The target was a response regulator receiver protein from Geovibrionaceae, possibly a single domain of a longer chain. Its site, approached here by a nanobody (VHH), comprised an exposed stretch of strand and the helices and loops around it, offering backbone groups, hydrophobic surface and several charges.

Target sequence: MAYRILLAEDNEMEQSALKDIFTSEGYQVDSVSNGLFALDKVKDNEYHLIVTDLVMPVSDGIQFLYSLSSLDREIPVIVLTGYDNIENMLSAYQMGAIDVLYKPYDVDKLLDLCRKILENRI

Starting nanobody: QVQLVESGGGLVQPGGSLRLSCAASGFTVDDYIMTWVRQAPGKGPEWIATILISGTLFYDDSTKGRFTISRDNAKNTLYLQMTSLKPEDTALYYCAKHPLGFGPRDPDPLDYRGPGTQVTVSS

Co-folded model of the target and the binder:
């Protein structure tokens, strides 16, 4: 079964690299550049995992998590963030993110995390 | 079957240090969100620290800088290194495993917890 991942990342180079990595692991990947587009995708599609950056327009990632919490679907969310957003990491976890990784992150660690979440949750 | 067994507690003077251990069996500590909690007599449980699957750490403000959560995959053990201990740190300390797929917004689902190890800080 191919798992579907929604990737929210405003940096085009980072977005393309992650999309290629996830696709090469056999995931089906949709990508968007901000939280508003991410929310639209979630409303129209079923995803098994969301990987999102908090470094999108101010509060866009946090607002996206808040908006997700109001839907009646539980979709695990991994947050990727830079060190300049340390105070937002706890907020992201408190808003329901299942994990938070600092940038730059180890790709193998991210993939291992994705596998653990998807295989144990489903 | 999942089991958690805490050890390393004891009587210590203020300013002292202890390292608590939480030996796990039936699951791998690196695969789950793991938490330390303490409970003083007559009080409700108090969250201390959480380590996420990724290794990201969160601490309660009252113990931040004094306590350090860590894990050792080779020994399948969670640790709490405590320093600068105070009388108000006196409590039963236990570790807990969270179910995957849920963060702190979930009902507090301490799936499994150990029986705890007593820490007593007396002046």
């Amino acid at each position: 079964m191919a798992y579907r991942i929604l990737l929210a990342e405003d940096n085009e180079m980072e977005q393309s690299a992650l999309k290629d990595i996830f696709t090469s692991e056999g995931y089906q990947v949709d990508s968007v550049s901000n939280g508003l587009f991410a929310l639209d995708k979630v409303k129209d599609n079923e995803y098994h995992l969301i990987v999102t950056d908090l470094v999108m327009p101010v509060s866009d990632g946090i607002q996206f998590l808040y908006s997700l919490s109001s839907l009646d679907r539980e979709i695990p969310v991994i947050v990727l963030t830079g060190y300049d957003n340390i105070e937002n990491m706890l907020s992201a976890y408190q808003m329901g993110a299942i994990d938070v990784l600092y940038k730059p992150y180890d790709v193998d660690k991210l993939l291992d995390l994705c596998r653990k979440i998807l295989e144990n949750r489903i | 079957q999942v089991q958690l067994v805490e050890s390393g507690g004891g009587l210590v003077q203020p300013g002292g240090s202890l390292r608590l251990s939480c030996a796990a069996s039936g699951f791998t500590v690196d695969d789950y969100i793991m938490t330390w909690v303490r409970q003083a007599p007559g009080k409700g449980p108090e969250w201390i620290a959480t380590i996420l699957i990724s290794g990201t750490l969160f601490y309660d403000d009252s113990t931040k800088g004094r306590f350090t959560i860590s894990r050792d995959n080779a020994k399948n053990t969670l640790y709490l290194q405590m320093t600068s201990l105070k009388p108000e740190d006196t409590a039963l300390y236990y570790c807990a495993k969270h179910p995957l797929g849920f963060g702190p917004r979930d009902p507090d689902p301490l799936d499994y917890r150990g029986p705890g190890t007593q820490v007593t800080v007396s002046s």

All structures and binding outcomes described here were computational estimates, and none was measured. Residues were numbered sequentially along each chain, without an antibody numbering scheme.

In the starting design, CDR2 made most of the contacts. Its Ile53 and Ser54 hydrogen-bonded to target Asp99, and its Thr56 to the backbone of target Val100, while its Leu52 and Phe58 both rested against target Tyr93. Asp31 in CDR1 formed a salt bridge with target Lys116. In CDR3, Phe102 lay against target Glu74, and Pro104 against target Tyr93 and Gln94. Each variant made one or two swaps in the best binder so far, the incumbent, and was ranked against it.

Introduced together into the binder, Asp31His and Asp106Gly improved the predicted affinity. His31 gave up the salt bridge to target Lys116 but packed against that lysine and against target Asn120, to which it also hydrogen-bonded. Binder Asp30 took over the salt bridge, and binder Tyr32 and Ile33 gained contact with target Asn120 and Tyr93, respectively. Position 106 had no lasting contact before or after. The contacts pointed to CDR1, although neither swap was tested alone. Both were carried forward in the new incumbent.

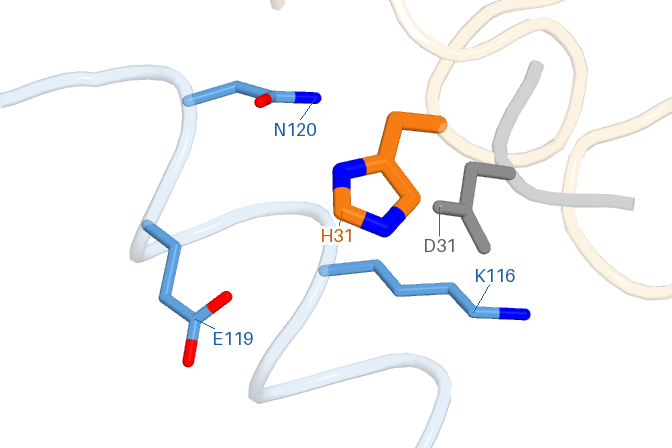
Asp31His beside target Lys116, Glu119 and Asn120, with the old side chain in gray, the new one in orange and target residues in blue. These views use one predicted model apiece and draw its polar contacts as dashes; the discussion ignores those that don't recur across predictions.

With Ser54Asp, the binder's modelled hold on the target loosened sharply. The serine had made backbone hydrogen bonds with target Asp99 and Lys109, a side-chain bond to Asp99, and contact with target Leu113. The variant could not be placed reliably. A likely cause was repulsion, since a carboxylate replaced a hydroxyl that had been bonded to an acidic residue.

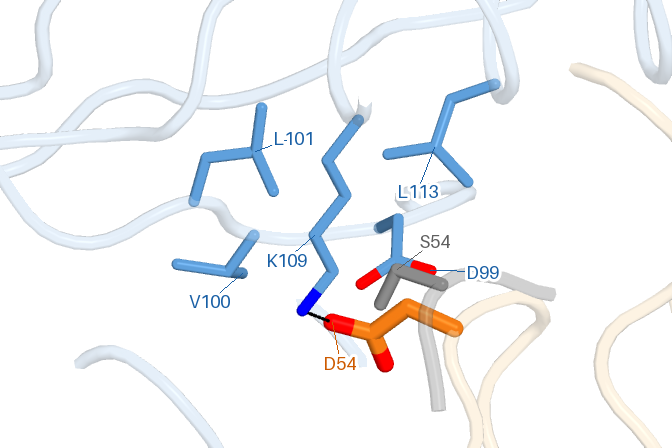
Ser54Asp with target Asp99, Lys109 and Leu113.

What Tyr32Asn and Ser54Arg did to predicted binding was weaken it severely. In the incumbent, Tyr32 had leaned on target Asn120 and Ser54 had bonded to target Asp99, but the variant yielded no dependable binding arrangement. Arginine may have been too bulky for the serine's place despite a charge that complemented Asp99, though the loss of the tyrosine could also have contributed.

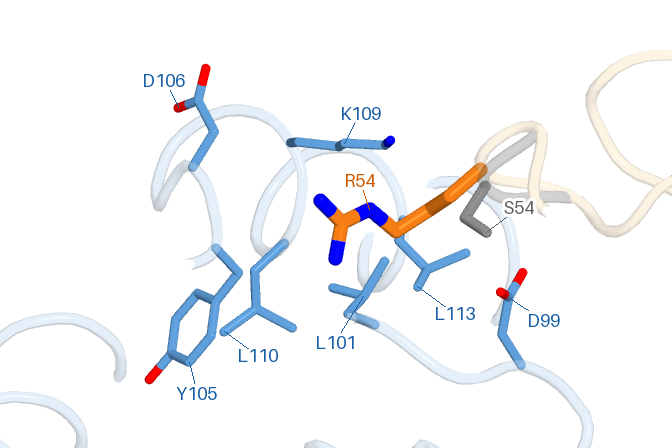
Ser54Arg, laid onto the incumbent's pose, among target Asp99, Leu101, Lys109 and Leu113.

The pair His31Gly and Phe58Tyr gave a lower computed affinity. Gly31 kept a backbone hydrogen bond to target Asn120 but lacked the histidine's side-chain bond and its packing against target Lys116 and Asn120. Tyr58 retained the phenylalanine's contacts with target Met89, Leu90 and Tyr93 and added a hydrogen bond to the Met89 backbone. Removing the histidine was a plausible cost, but the two effects could not be separated.

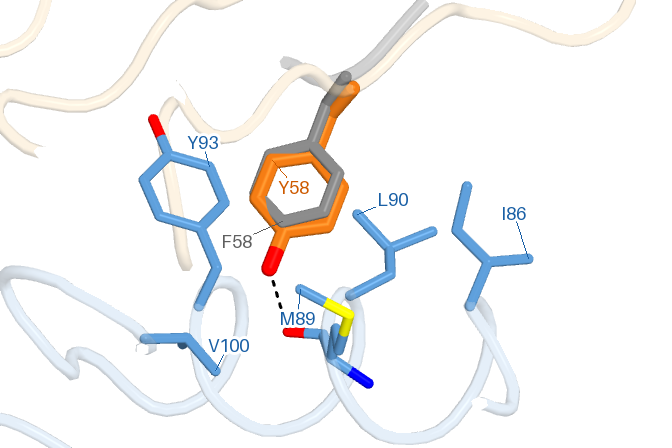
Phe58Tyr against target Ile86, Met89, Leu90 and Tyr93.

With Leu52Arg in CDR2, the predicted grip became much looser. Leucine had packed against target Tyr93 and Asp99. Arginine stayed against Asp99 and hydrogen-bonded to the backbone of target Ala97, but it left Tyr93, as did binder Ile33. The new polar bond was apparently a poor exchange for hydrophobic cover on that ring.

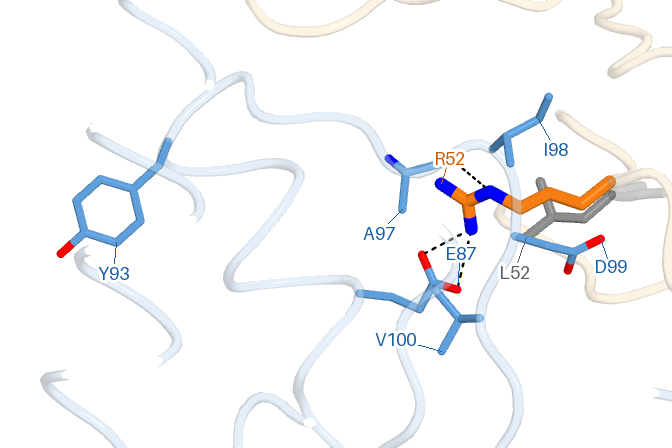
Leu52Arg near target Tyr93, Ala97 and Asp99.

The effect of Thr56Glu, further along CDR2, was to weaken modelled binding. The threonine's hydrogen bond to the backbone of target Val100 disappeared, and the glutamate lay against target Met89 instead. The lost bond may have mattered, as may the arrival of a negative charge near target Asp99.

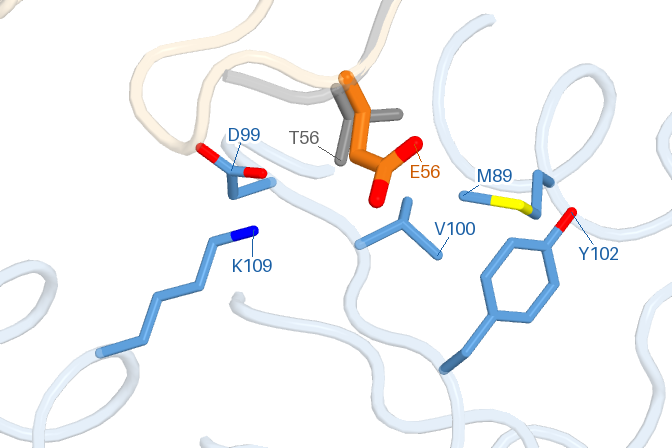
Thr56Glu with target Met89, Asp99, Val100 and Tyr102.

Introduced into CDR3, Leu100Val and Gly103Ser compromised the expected affinity. Binder Val100 packed against target Asn120, just as the leucine had. Gly103 had only grazed target Gly96, Ala97 and Ile98, whereas the serine settled against Gly96. These contacts did not explain the decline, and neither swap could be singled out.

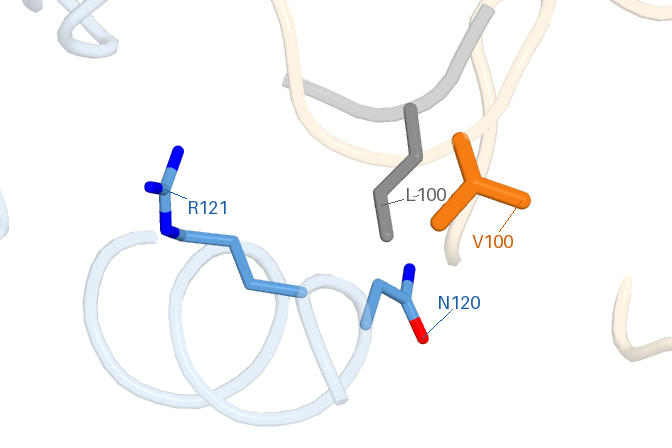
Leu100Val beside target Asn120 and Arg121.

With His31Ala and Phe58Tyr, the computed hold slackened. Ala31 still touched target Asn120 but lost the hydrogen bonds to it and the contact with target Lys116. Binder Tyr32 also left Asn120, while binder Pro104 reached target Ser69. Tyr58 again kept its packing and bonded to the backbone of target Met89. Both variants that removed His31 thus fell behind, but because both carried Tyr58, a penalty from the added hydroxyl remained possible.

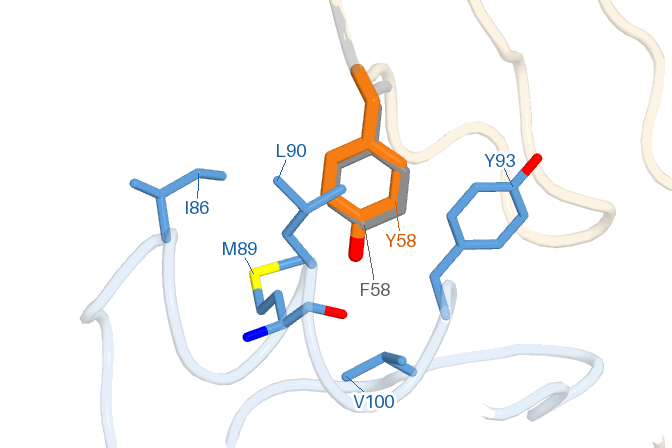
Phe58Tyr among target Ile86, Met89, Leu90, Tyr93 and Val100.

What Ser54Met did to predicted binding was weaken it. Methionine kept the backbone hydrogen bond to target Asp99 and packed against target Asp99, Lys109 and Leu113. However, it had no hydroxyl to offer the aspartate, and the backbone bond to Lys109 also went. Extra packing seemed unable to replace the serine's polar fit.

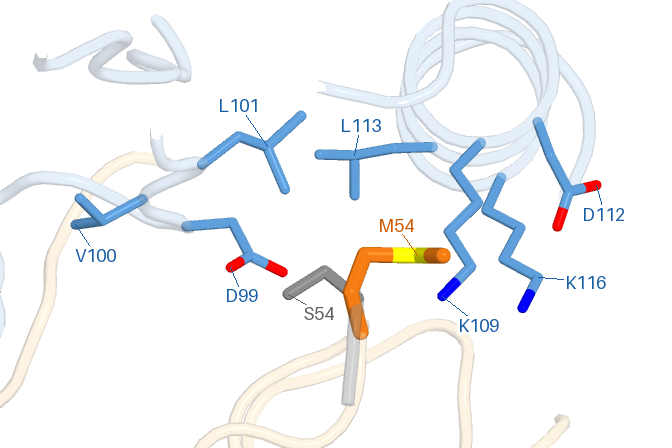
Ser54Met with target Asp99, Lys109 and Leu113.

Placed in the binder, Leu52Lys gave a greatly reduced affinity in the model. Like arginine, lysine bonded to the backbone of target Ala97 and remained against target Asp99, while both it and binder Ile33 lost contact with target Tyr93. The same pattern from two cationic side chains suggested that this position served mainly as a hydrophobic partner for the tyrosine, despite the acid next to it.

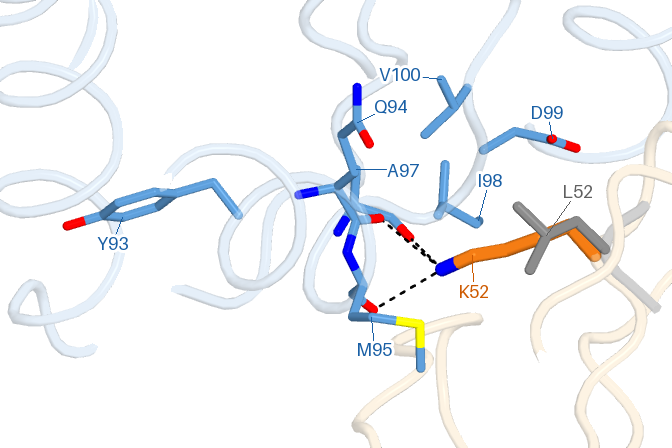
Leu52Lys near target Tyr93, Ala97 and Asp99.

With His98Glu, near the base of CDR3, the binder's predicted hold tightened. The histidine had scarcely reached target Tyr93, whereas the glutamate both packed against it and hydrogen-bonded to it. A carboxylate is a good acceptor for a tyrosine hydroxyl, so the swap probably added a polar anchor to a residue already held by hydrophobic contacts. This variant became the incumbent, with Glu98 joining His31 and Gly106.

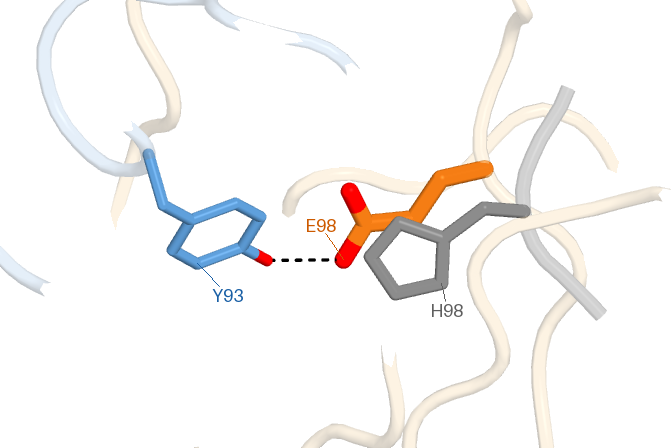
His98Glu beside target Tyr93.

The effect of Ser54Asp on this new incumbent was to weaken computed binding drastically. Here the serine had bonded to target Asp99 through both backbone and side chain, and its replacement again left no trustworthy model of the complex. Glu98 did not offset what was presumably the same conflict between neighbouring acids.

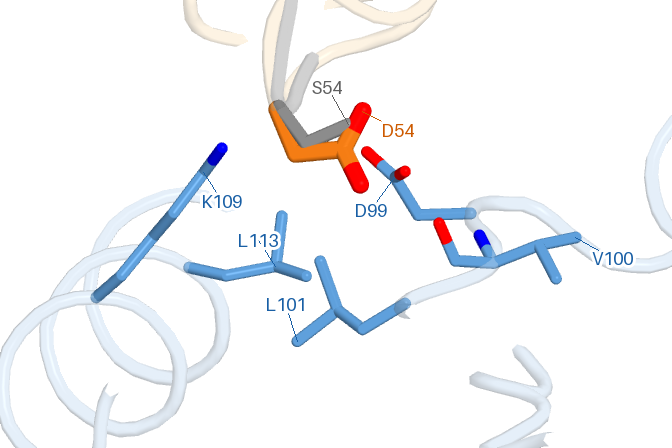
Ser54Asp, laid onto the incumbent's pose, with target Asp99, Lys109 and Leu113.

Introduced together, Thr56Ser and Gly103Pro lowered the predicted affinity. In this incumbent Thr56 only brushed target Met89 and Val100, and serine did the same. Position 103 exchanged faint contact with target Met95 and Gly96 for faint contact with target Ser69 and Gly96. More tellingly, binder Arg105 lost its backbone-to-backbone hydrogen bond with target Gln94. Proline may have restricted a CDR3 shape that glycine allowed, though its effect was not isolated.

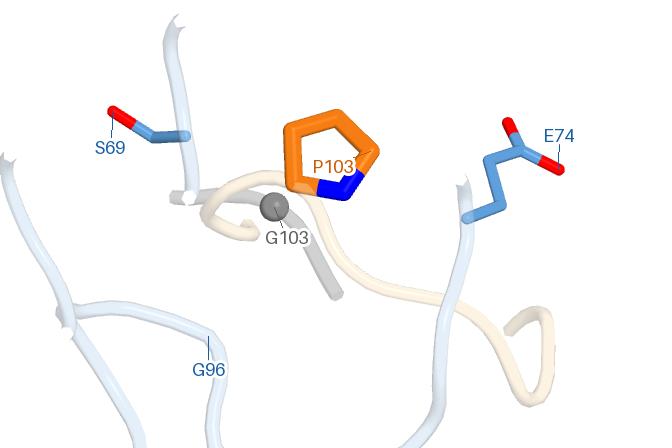
Gly103Pro near target Ser69, Glu74 and Gly96.

With Glu98Gly, the modelled hold loosened greatly. Both the hydrogen bond and the packing with target Tyr93 vanished, and binder Phe102 came away from target Leu65, Leu68 and Ser69, where it had rested in the incumbent. Binder Ser54 gained contact with target Leu113. The spread of the losses suggested that the glutamate also helped position the rest of CDR3.

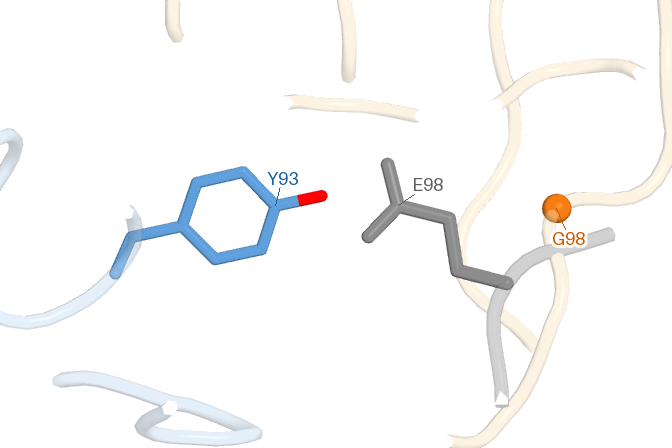
Glu98Gly beside target Tyr93.

What Glu98Ala did to expected binding was weaken it by a wide margin. Alanine made no lasting contact with target Tyr93. Binder Leu100 left target Ile98, and binder Phe102 traded target Leu65 and Ser69 for Glu74, while binder Pro104 met Tyr93. Since alanine is less flexible than glycine, the missing glutamate side chain explained the two results better than a floppier backbone did.

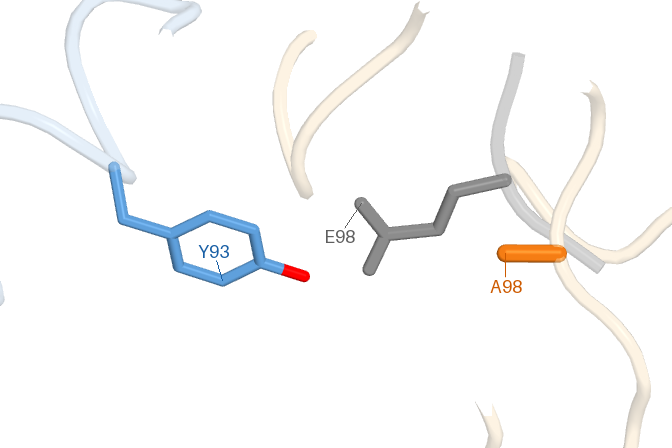
Glu98Ala beside target Tyr93.

Introduced into CDR3, Arg105Tyr compromised the computed affinity. Arginine had packed along target Tyr93, Gln94 and Gly96, made the main-chain bond with Gln94, and hydrogen-bonded to the backbones of target Gly96 and Ala97. Tyrosine sustained none of this. Binder Pro104 gained contact with Tyr93 and Gln94, but binder Glu98, Leu100 and Phe102 lost packing against target Tyr93, Ile98 and Leu65, respectively. A rigid ring probably could not match arginine's reach and its ability to donate bonds to backbone carbonyls.

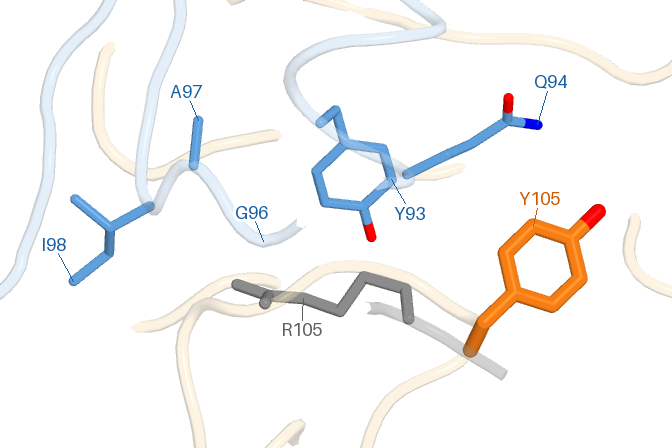
Arg105Tyr with target Tyr93, Gln94, Gly96 and Ala97.

With Gly101Arg, also in CDR3, the predicted hold was essentially unchanged. Glycine had made only glancing contact with target Glu74, Ile75 and Gly96. Arginine packed against Glu74 without forming a salt bridge, while binder Leu100 lost contact with target Ile98. The gain and the loss may have cancelled, and the incumbent stayed.

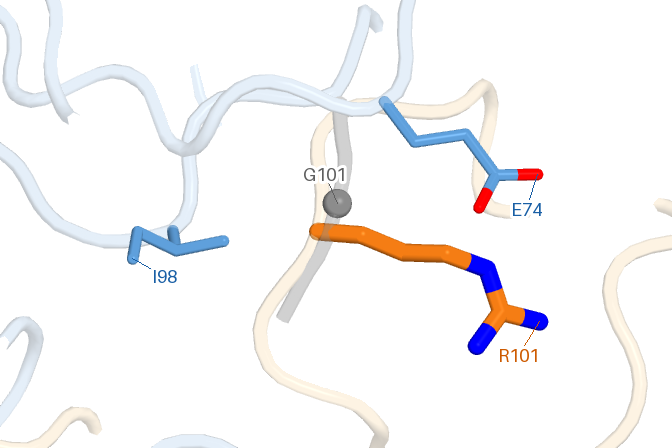
Gly101Arg near target Glu74 and Ile98.

What Thr56Arg did to modelled binding was strengthen it. Where threonine had only skimmed target Met89 and Val100, arginine packed against Met89 and target Tyr102. Binder Arg105 also gained a hydrogen bond to the backbone of target Tyr93. Glutamate at position 56 had reached Met89 without benefit in an earlier incumbent, so the further reach to Tyr102 or the positive charge was the likelier advantage. The swap was kept.

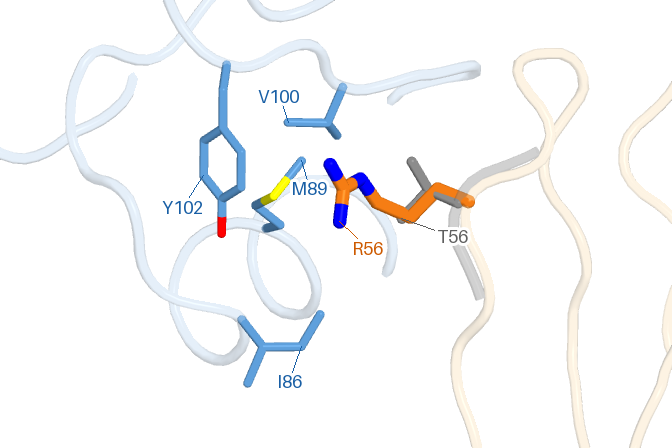
Thr56Arg with target Ile86, Met89, Val100 and Tyr102.

The best design overall carried Asp31His, Thr56Arg, His98Glu and Asp106Gly. It ranked far above the start in predicted binding, and its interface was modelled with confidence.

Final nanobody: QVQLVESGGGLVQPGGSLRLSCAASGFTVDHYIMTWVRQAPGKGPEWIATILISGRLFYDDSTKGRFTISRDNAKNTLYLQMTSLKPEDTALYYCAKEPLGFGPRGPDPLDYRGPGTQVTVSS

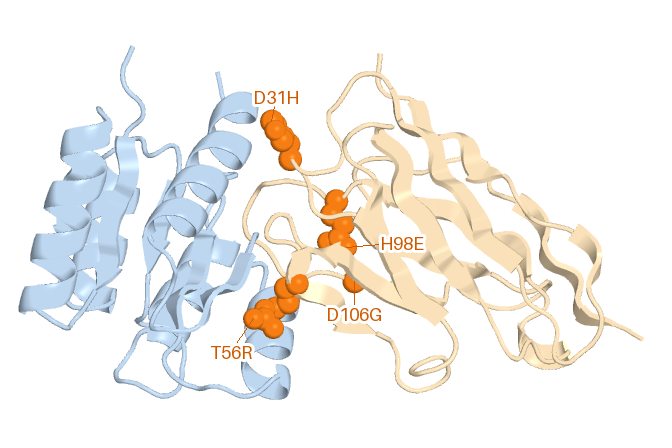
The whole final complex, with the target in pale blue, the binder in pale orange and the side chains that differ from the start as orange spheres.

Taken together, the predictions favored a binder that surrounded target Tyr93 and hydrogen-bonded to the strand at target Asp99. Binder Ile33, Leu52 and Phe58 gave the tyrosine hydrophobic cover, while binder Thr50 and Glu98 supplied hydrogen bonds. Single swaps supported a hydrophobic side chain at 52 and glutamate at 98. Along the strand, the preference was for a small, neutral hydrogen-bond donor at binder position 54 and a long, positive arginine at 56. Binder Ile53, never varied, added a backbone bond to Asp99 and packed against target Ile98, Leu113, Lys116 and Ile117.

Around that core, the favored CDR3 used Arg105 to bond to the target backbone at Tyr93, Gln94, Gly96 and Ala97, and set the ring of Phe102 among target Leu65, Leu68, Val77 and Met95. The favored CDR1 paired Asp30 with target Lys116, and His31 and Tyr32 with target Asn120. The case for binder Asp30 and Phe102 rested on contacts alone, and that for His31, Tyr32, Phe58, Leu100, Gly103 and Gly106 on paired swaps. Binder position 101 tolerated arginine without benefit.

The predictions argued most strongly against a positive charge at binder position 52, an acid at 54, and cutting Glu98 back to alanine or glycine. They also disfavored bulk at 54, glutamate at 56 and tyrosine at 105. New contacts did not make up for uncovering target Tyr93 or giving up the serine's hydrogen bond to target Asp99.